Designing a minibinder against a Gualtarvirus phage protein

A tyrosine on one strand of the target, a phage protein from Gualtarvirus, offers a binder two kinds of contact: a backbone to pair with and an aromatic ring to pack against. The starting design, a 91-residue minibinder, meets it with its third strand and first helix.

Target sequence: MYAYAVVYKDKDGYVEYVKNPDTDSYMLYDNNQTAQKAVSFIKEYYKNLLKPKVITKRRFFKKEIIYERIPDVLRNQYKNILNTITVKKVSIL

Starting binder: MSRRVIRVELKFKDGRRQLIEATVERREGGWEIRLSNPPRRTKKARELPAIIIQYAAKLAKIRTTSSSRSRLAAALRRFRRVLRRKARSAQ

The two are predicted to dock like this:
């Protein structure tokens, strides 16, 4: 019997299982099609995390718009996830 | 509502003990599995989360009926045995 997990490779090349960031839970899917849809959704999540945030700050007598970027360490981590994320078929005994 | 909690005590070769609690919840199209105290990520220990996930998902599929109760008990004993063996070999 099989299930389908979403995985990526860490910076050392080891397989890591993707967690739901809201629940901190590992996700297993019943079939490949559902897992592939999850990959697409997770890709969009990380793509959105890579987008600069727009911050409006008030300084003196004018409004200032600042684009905030995430730290380079996280940026590289998220890019690596996007580049290596895939579905892994796992045996359920 | 389909939610199961599985508890396994791991004994490592160095004598350290670690209680793992896996909460397995059925979701539409799959499962979610949360570990309360996941094993440390070393080269040898990287398999433990995957093994816990696989066995927890199997155990969660066993329905709680009178006819399945003994199968559930046997599956739990096998799961604990496999985990203890893998945890010992990961040191």
């Amino acid at each position: 019997m099989y299930a389908y997990a979403v995985v990526y490779k860490d910076k050392d090349g080891y397989v890591e299982y993707v967690k739901n960031p809201d629940t901190d839970s590992y996700m297993l899917y019943d079939n490949n099609q559902t897992a592939q849809k999850a990959v697409s959704f997770i890709k969009e999540y990380y793509k959105n995390l890579l987008k600069p945030k727009v911050i409006t700050k008030r300084r003196f007598f004018k409004k200032e718009i600042i684009y905030e970027r995430i730290p380079d360490v996280l940026r590289n981590q998220y890019k690596n996830i996007l580049n290596t994320i895939t579905v892994k078929k796992v045996s359920i005994l | 509502m389909s939610r199961r909690v599985i508890r396994v005590e791991l004994k490592f070769k160095d004598g350290r003990r670690q209680l793992i609690e896996a909460t397995v919840e059925r979701r539409e199209g799959g499962w979610e599995i949360r570990l309360s105290n996941p094993p440390r990520r070393t080269k040898k220990a990287r398999e433990l989360p995957a093994i816990i996930i696989q066995y927890a998902a199997k155990l969660a599929k066993i329905r709680t009926t009178s006819s399945s109760r003994s199968r559930l008990a046997a599956a739990l004993r096998r799961f604990r045995r496999v985990l203890r063996r893998k945890a010992r070999s990961a040191q």

Every structure and binding outcome here comes from computation rather than experiment. Substitutions always refer to the binder, and target residues are labelled as such. Each mutant is made from and compared with the reference, the best design so far.

What does E32A do in the third strand? Predicted affinity is about the same, and the starting design remains the reference. The glutamate hydrogen-bonds to target N20 and T23 and rests against target S25, whereas alanine only touches target M27. Those hydrogen bonds seem to add little, perhaps because water can satisfy the same groups.

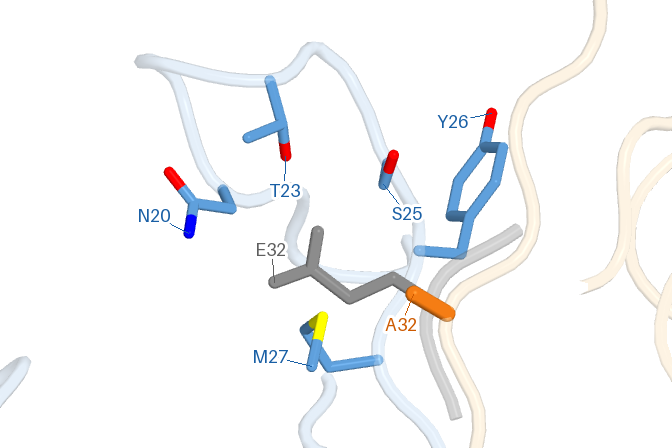
E32A with target N20, T23, S25, Y26 and M27, showing the old side chain in gray, the new one in orange and target residues in blue. The close-ups each come from a single predicted structure, whose polar contacts are dashed; the description keeps to bonds found in a majority of the models.

How does K58R fare in the first helix? It leaves predicted binding essentially unchanged and is not kept. Arginine preserves the positive charge, the packing against target I92 and L93, and the hydrogen bond to the latter's backbone.

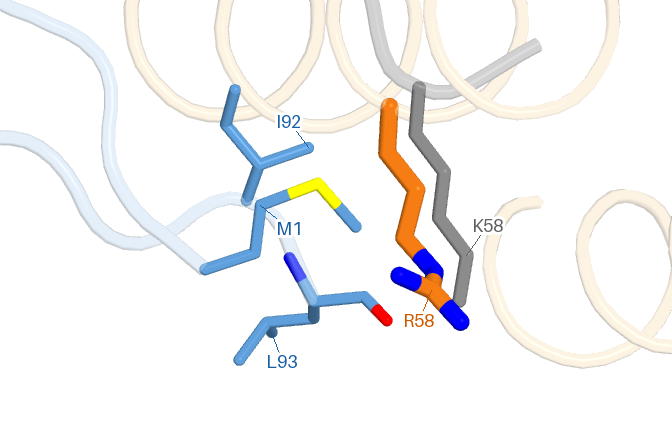
K58R with target M1, I92 and L93.

What follows from E32K+I33V+Q54Y+K61R? Predicted affinity falls, and the mutant cannot be placed reliably on the target. In the reference, E32 makes its hydrogen bonds while I33, Q54 and K61 touch target L28, V90 and M1, respectively. A reversed charge, a shorter strand side chain or a bulky helix residue could each be responsible.

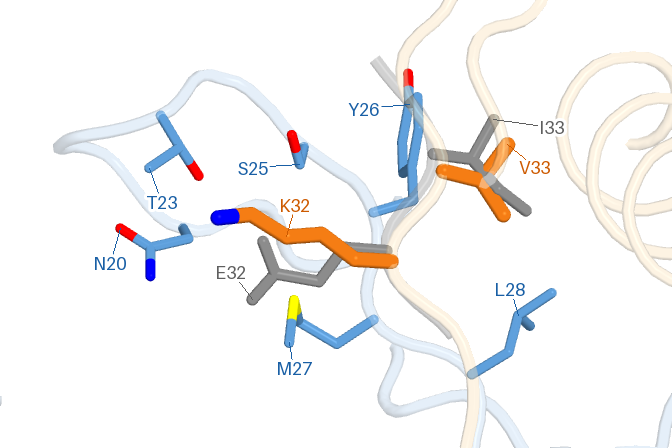
E32K+I33V with target N20, T23, S25, Y26, M27 and L28.

What about the loop substitutions R41E+K61P? They are predicted to weaken binding. R41 forms salt bridges with target D10 and E16, but glutamate finds no lasting partner. Proline still touches target M1, as lysine did. The binder shifts, with P49 replacing A50 and I53 against target Y17 and Y26. Repulsion from the acidic patch is plausible, though proline's backbone constraint may also contribute.

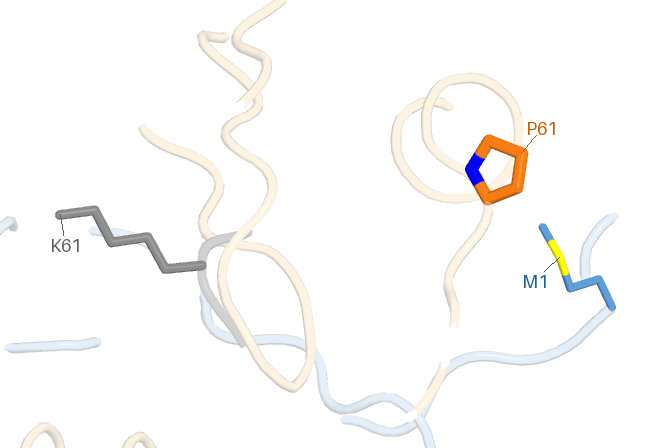
K61P with target M1, the old binder laid onto the new pose.

How does the first helix respond to R46E+P49A+I53Q+K58F? Predicted affinity falls sharply, with no dependable model of the complex. In the reference, R46 pairs with target D10 and lies against target Y14, I53 packs against target Y26, P49 grazes that ring, and K58 meets the target's tail. Placing an acid near an acid and making a hydrophobic contact polar could both be costly, but their effects cannot be separated from the rest.

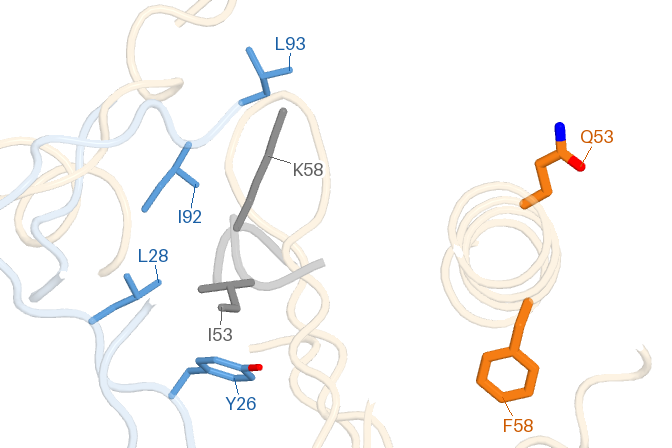
I53Q+K58F with target Y26, L28, I92 and L93, the mutant laid onto the earlier design's pose.

What happens with L35Y+R46M+K58Q+K61R? This set is predicted to weaken binding, and its placement is uncertain. It enlarges L35, which sits against target Y26, removes the charge that R46 offers target D10, and alters both residues beside the target's chain ends. Crowding or a lost salt bridge might explain the result.

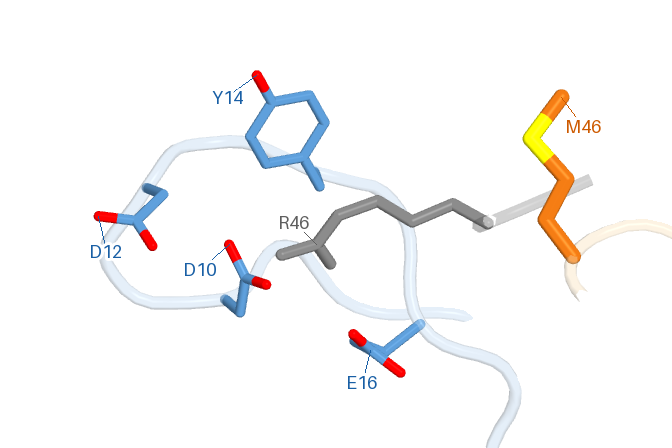
R46M with target D10, D12, Y14 and E16, the mutant laid onto the earlier design's pose.

Does W31Y make a difference in the third strand? Predicted affinity holds steady, so the reference stays. Either residue makes a backbone hydrogen bond with target L28. Strand pairing uses main-chain atoms, which probably explains why the smaller ring is tolerated.

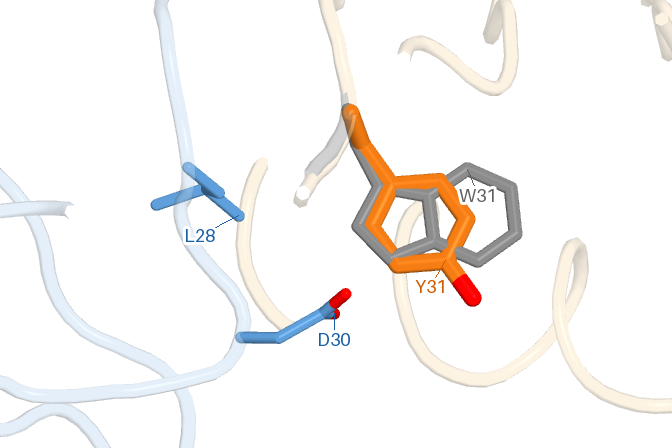
W31Y with target L28 and D30.

What is the effect of E32D+K61L? Predicted binding hardly changes, and neither substitution is retained. The shorter aspartate loses the hydrogen bonds to target N20 and T23 and only brushes the target strand. Leucine keeps the contact with target M1 and adds target I92, while binder R27 reaches target L28 and Y29. These changes may cancel, or each may matter little.

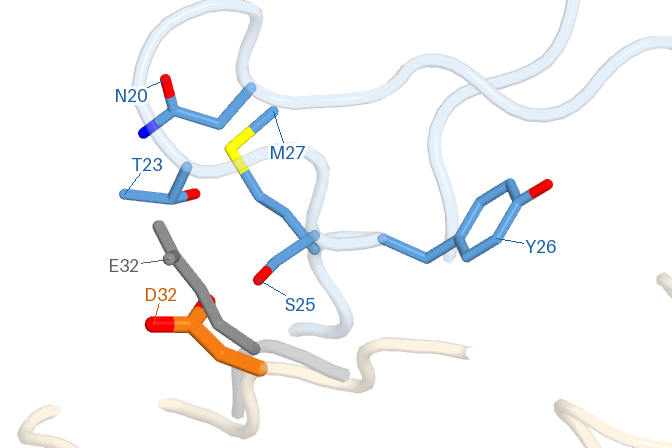
E32D with target N20, T23, S25, Y26 and M27.

What comes of R26M in the second strand? Predicted affinity stays roughly level, leaving the reference in place. Methionine gives up the salt bridge to target D30 and makes no persistent contact, while binder W31 gains packing against target A3, Y29 and D30. The bridge appears dispensable here, possibly because that packing compensates.

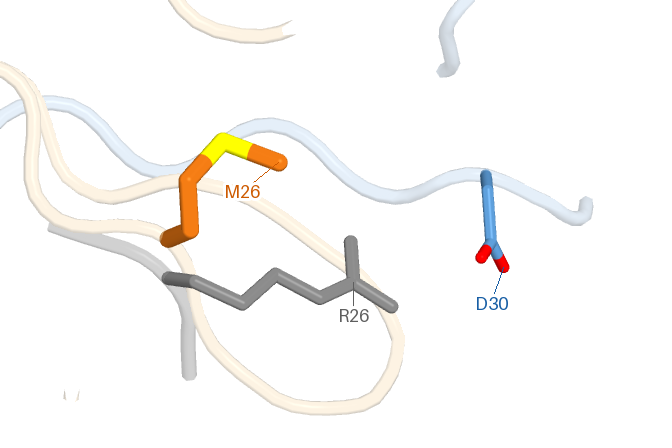
R26M with target D30.

How does G30D fare at the start of the third strand? Predicted affinity falls, and no trustworthy pose emerges. Glycine sits just within reach of target L28, Y29 and D30. An aspartate there might crowd the paired strands or repel the target's own aspartate.

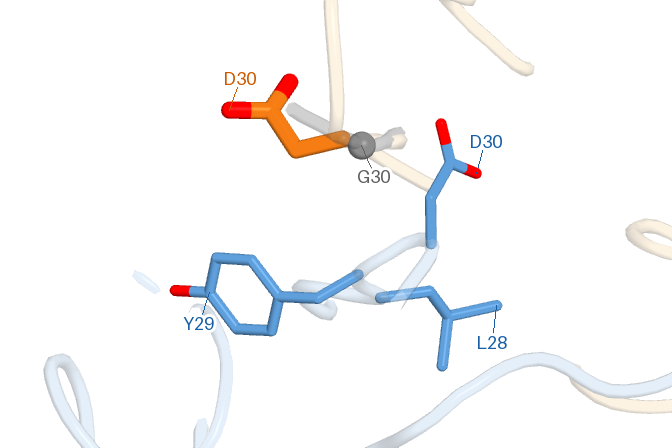
G30D with target L28, Y29 and D30.

What does R26Y+K43L do? It is predicted to weaken binding and leaves the docking unresolved. The original side chains form a salt bridge with target D30 and rest on target Y14, respectively. Since R26M lost the same bridge without penalty, tyrosine's bulk or the change at K43 seems a likelier cause.

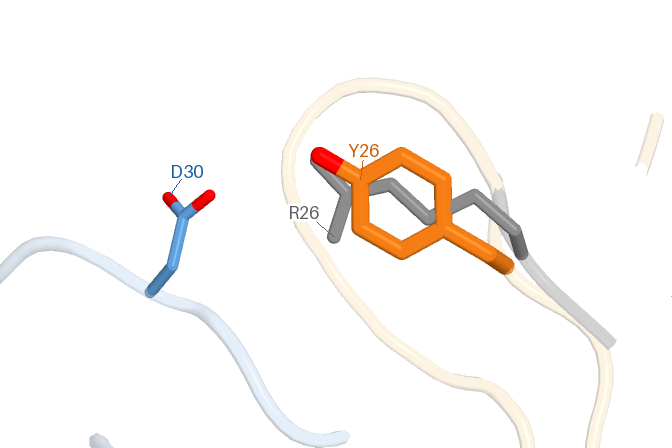
R26Y with target D30.

Where does G29R+G30A+W31Y+A57L lead? Predicted affinity rises, and this mutant becomes the reference. The backbone bonds to target D30 and L28 persist. A30 packs against target Y29, which glycine only skimmed, and L57 reaches target L28 as well as target I92. R29 touches target T34 but brings a positive charge near target K37. Fuller hydrophobic packing is a reasonable explanation, although no single substitution can be credited, and W31Y alone was neutral.

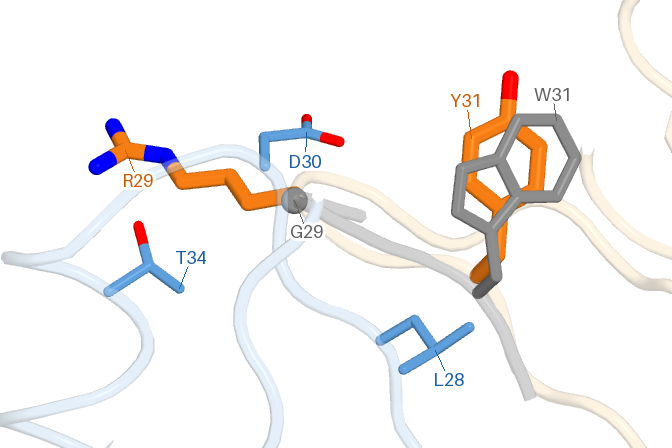
G29R+W31Y with target L28, D30 and T34.

What happens with R29G+Y55K? The pair is predicted to strengthen binding and is carried into the reference. Glycine keeps the backbone bond to target D30 while shedding the contact with target T34 and the charge near target K37. Neither residue at binder position 55 holds a target contact. The binder shifts: Y31 meets target A3 and I92, and I53 takes over target L28 from I33 and L57. Relief of repulsion may help, but so may an indirect effect of Y55K.

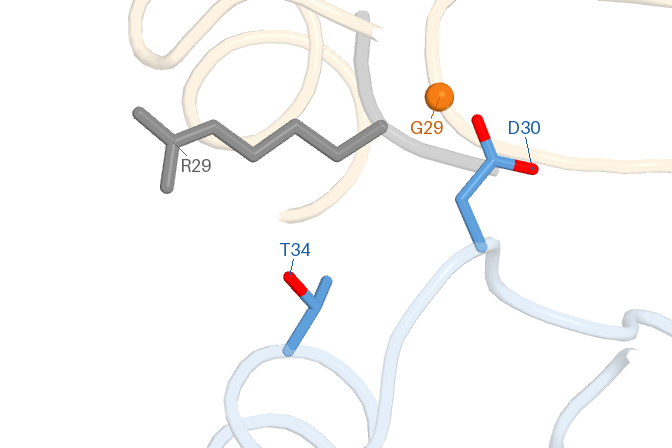
R29G with target D30 and T34.

How does A30G+E32D+K58R+A90I compare? Predicted affinity drops steeply. Glycine trades packing against target Y29 for a backbone hydrogen bond to target D30, and aspartate loses target T23 and M27. Arginine adds contact with target L93. In the second helix, I90 touches target L49, whereas the alanine's backbone bonded to target K53. E32D and K58R were tolerated earlier, so suspicion falls on A30G and A90I, though the reference has changed since then.

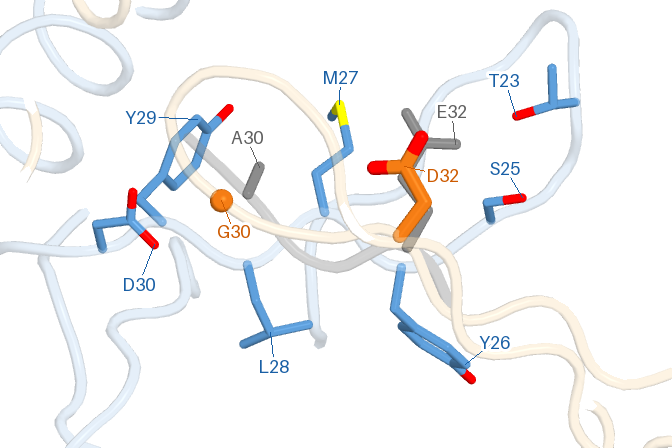
E32D+A30G with target T23, S25, Y26, M27, L28, Y29 and D30.

What results from R34Y+K43A+L76G+R85E? The set is predicted to weaken binding greatly, and the pose moves. In the second helix, glycine loses the packing of L76 against target T34, K37, A38 and F41, while glutamate loses the salt bridge from R85 to target D22. Binder position 34 switches from target S25 to D24, and A43 still touches target Y14. The helix losses look most damaging, especially as glycine also tends to destabilize helices, but neither is tested alone.

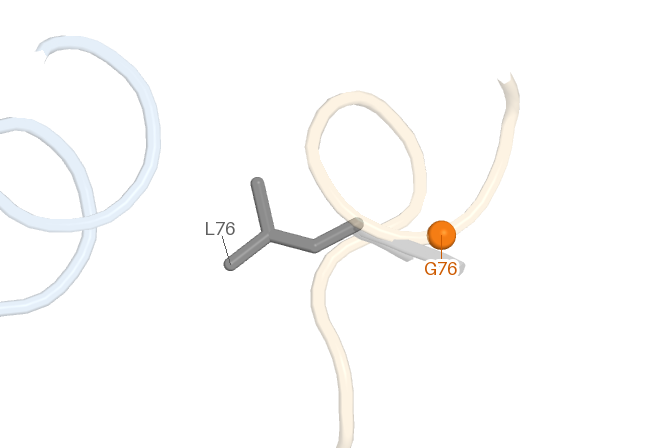
L76G, the old binder laid onto the new pose, with no target residue close enough to be drawn.

What does G29Y do in the loop before the third strand? Predicted affinity rises, making this mutant the reference. The tyrosine keeps the backbone bond to target D30 and packs against the target's own Y29. It probably helps by adding contact without the charge that arginine brought near target K37. Elsewhere, E32 and R46 gain hydrogen bonds to target N20 and Y14, and F79 meets target F41, while Y31 and K58 leave target I92.

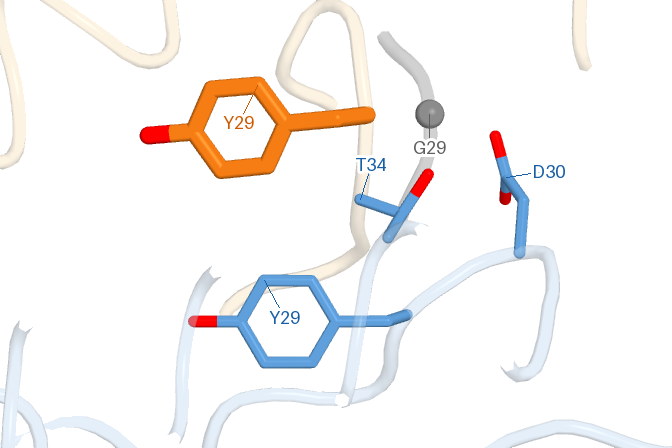
G29Y with target Y29, D30 and T34.

How does P49K play out in the first helix? Predicted affinity falls. Proline rests against target Y17 and Y26; lysine keeps only the latter and forms a salt bridge with target E16. Meanwhile, binder R41 loses its bridge to that glutamate, and binder Y29 loses its backbone bond to target D30. Even with R46 now reaching target D12, the new charge pairs apparently fail to repay what is displaced.

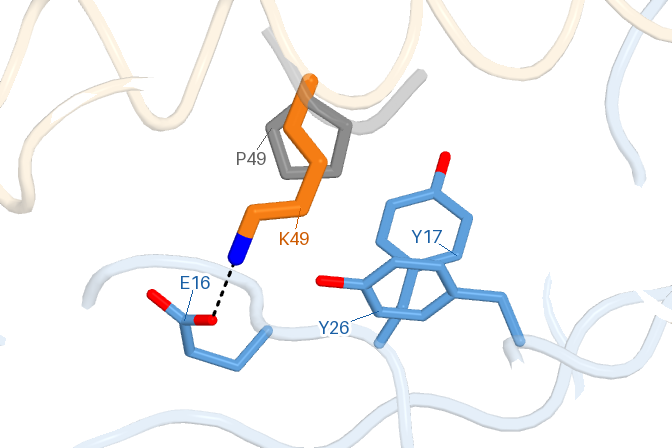
P49K with target E16, Y17 and Y26.

What does K58F do on its own? It is predicted to weaken binding severely. The lysine has no stable target contact in this reference, and phenylalanine gains one with target L93. Elsewhere, R46 exchanges its hydrogen bond to target Y14 for a bridge to target D10, P49 leaves target Y17, and L76 leaves target T34. The local contacts do not explain so large a drop.

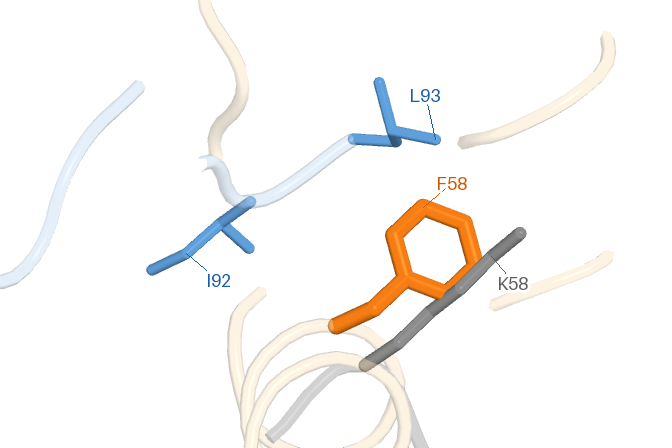
K58F with target I92 and L93.

The best design overall is the reference established by G29Y. It carries G29Y+G30A+W31Y+Y55K+A57L relative to the start, with far higher predicted affinity and a confidently modelled interface.

Final binder: MSRRVIRVELKFKDGRRQLIEATVERREYAYEIRLSNPPRRTKKARELPAIIIQKALKLAKIRTTSSSRSRLAAALRRFRRVLRRKARSAQ

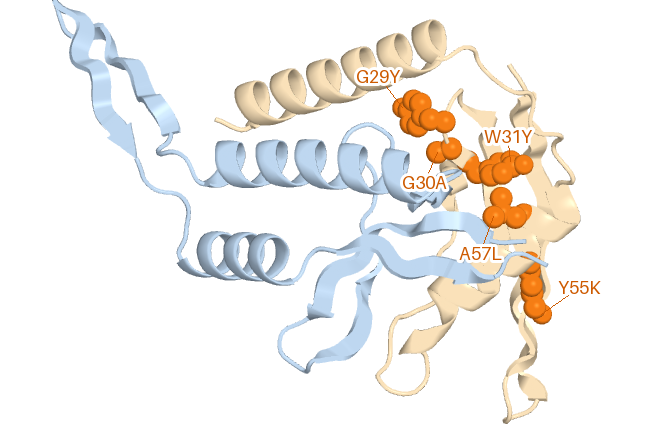
The whole final complex, with the target in pale blue, the binder in pale orange and side chains that differ from the start as orange spheres.

The predictions favor a binder whose backbone at positions 29, 31 and 33 pairs with target D30, L28 and Y26. Tyrosine at binder position 29, packed against target Y29, is the only gain traced to a single substitution. Alanine at 30, lysine at 55 and leucine at 57 belong to favorable combinations, while positions 26, 31 and 32 tolerate some variation.

Around that strand, the favored design sets nonpolar L35, P49, A50, I53 and L57 against target Y17, Y26, L28 and I92. Its second helix lays L76, F79 and L83 along the target helix bearing T34, F41 and Y45. Positive side chains face acids, with R41 at target E16 and R80 and R84 at target E44, while R46 engages target Y14. Many of these roles rest on modelled contacts rather than isolated tests.

The predictions argue directly against aspartate at binder position 30, lysine at 49 and phenylalanine at 58. With less certainty, since the substitutions came in groups, they also disfavor acids at 41, 46 and 85, glutamine at 53 and glycine at 76.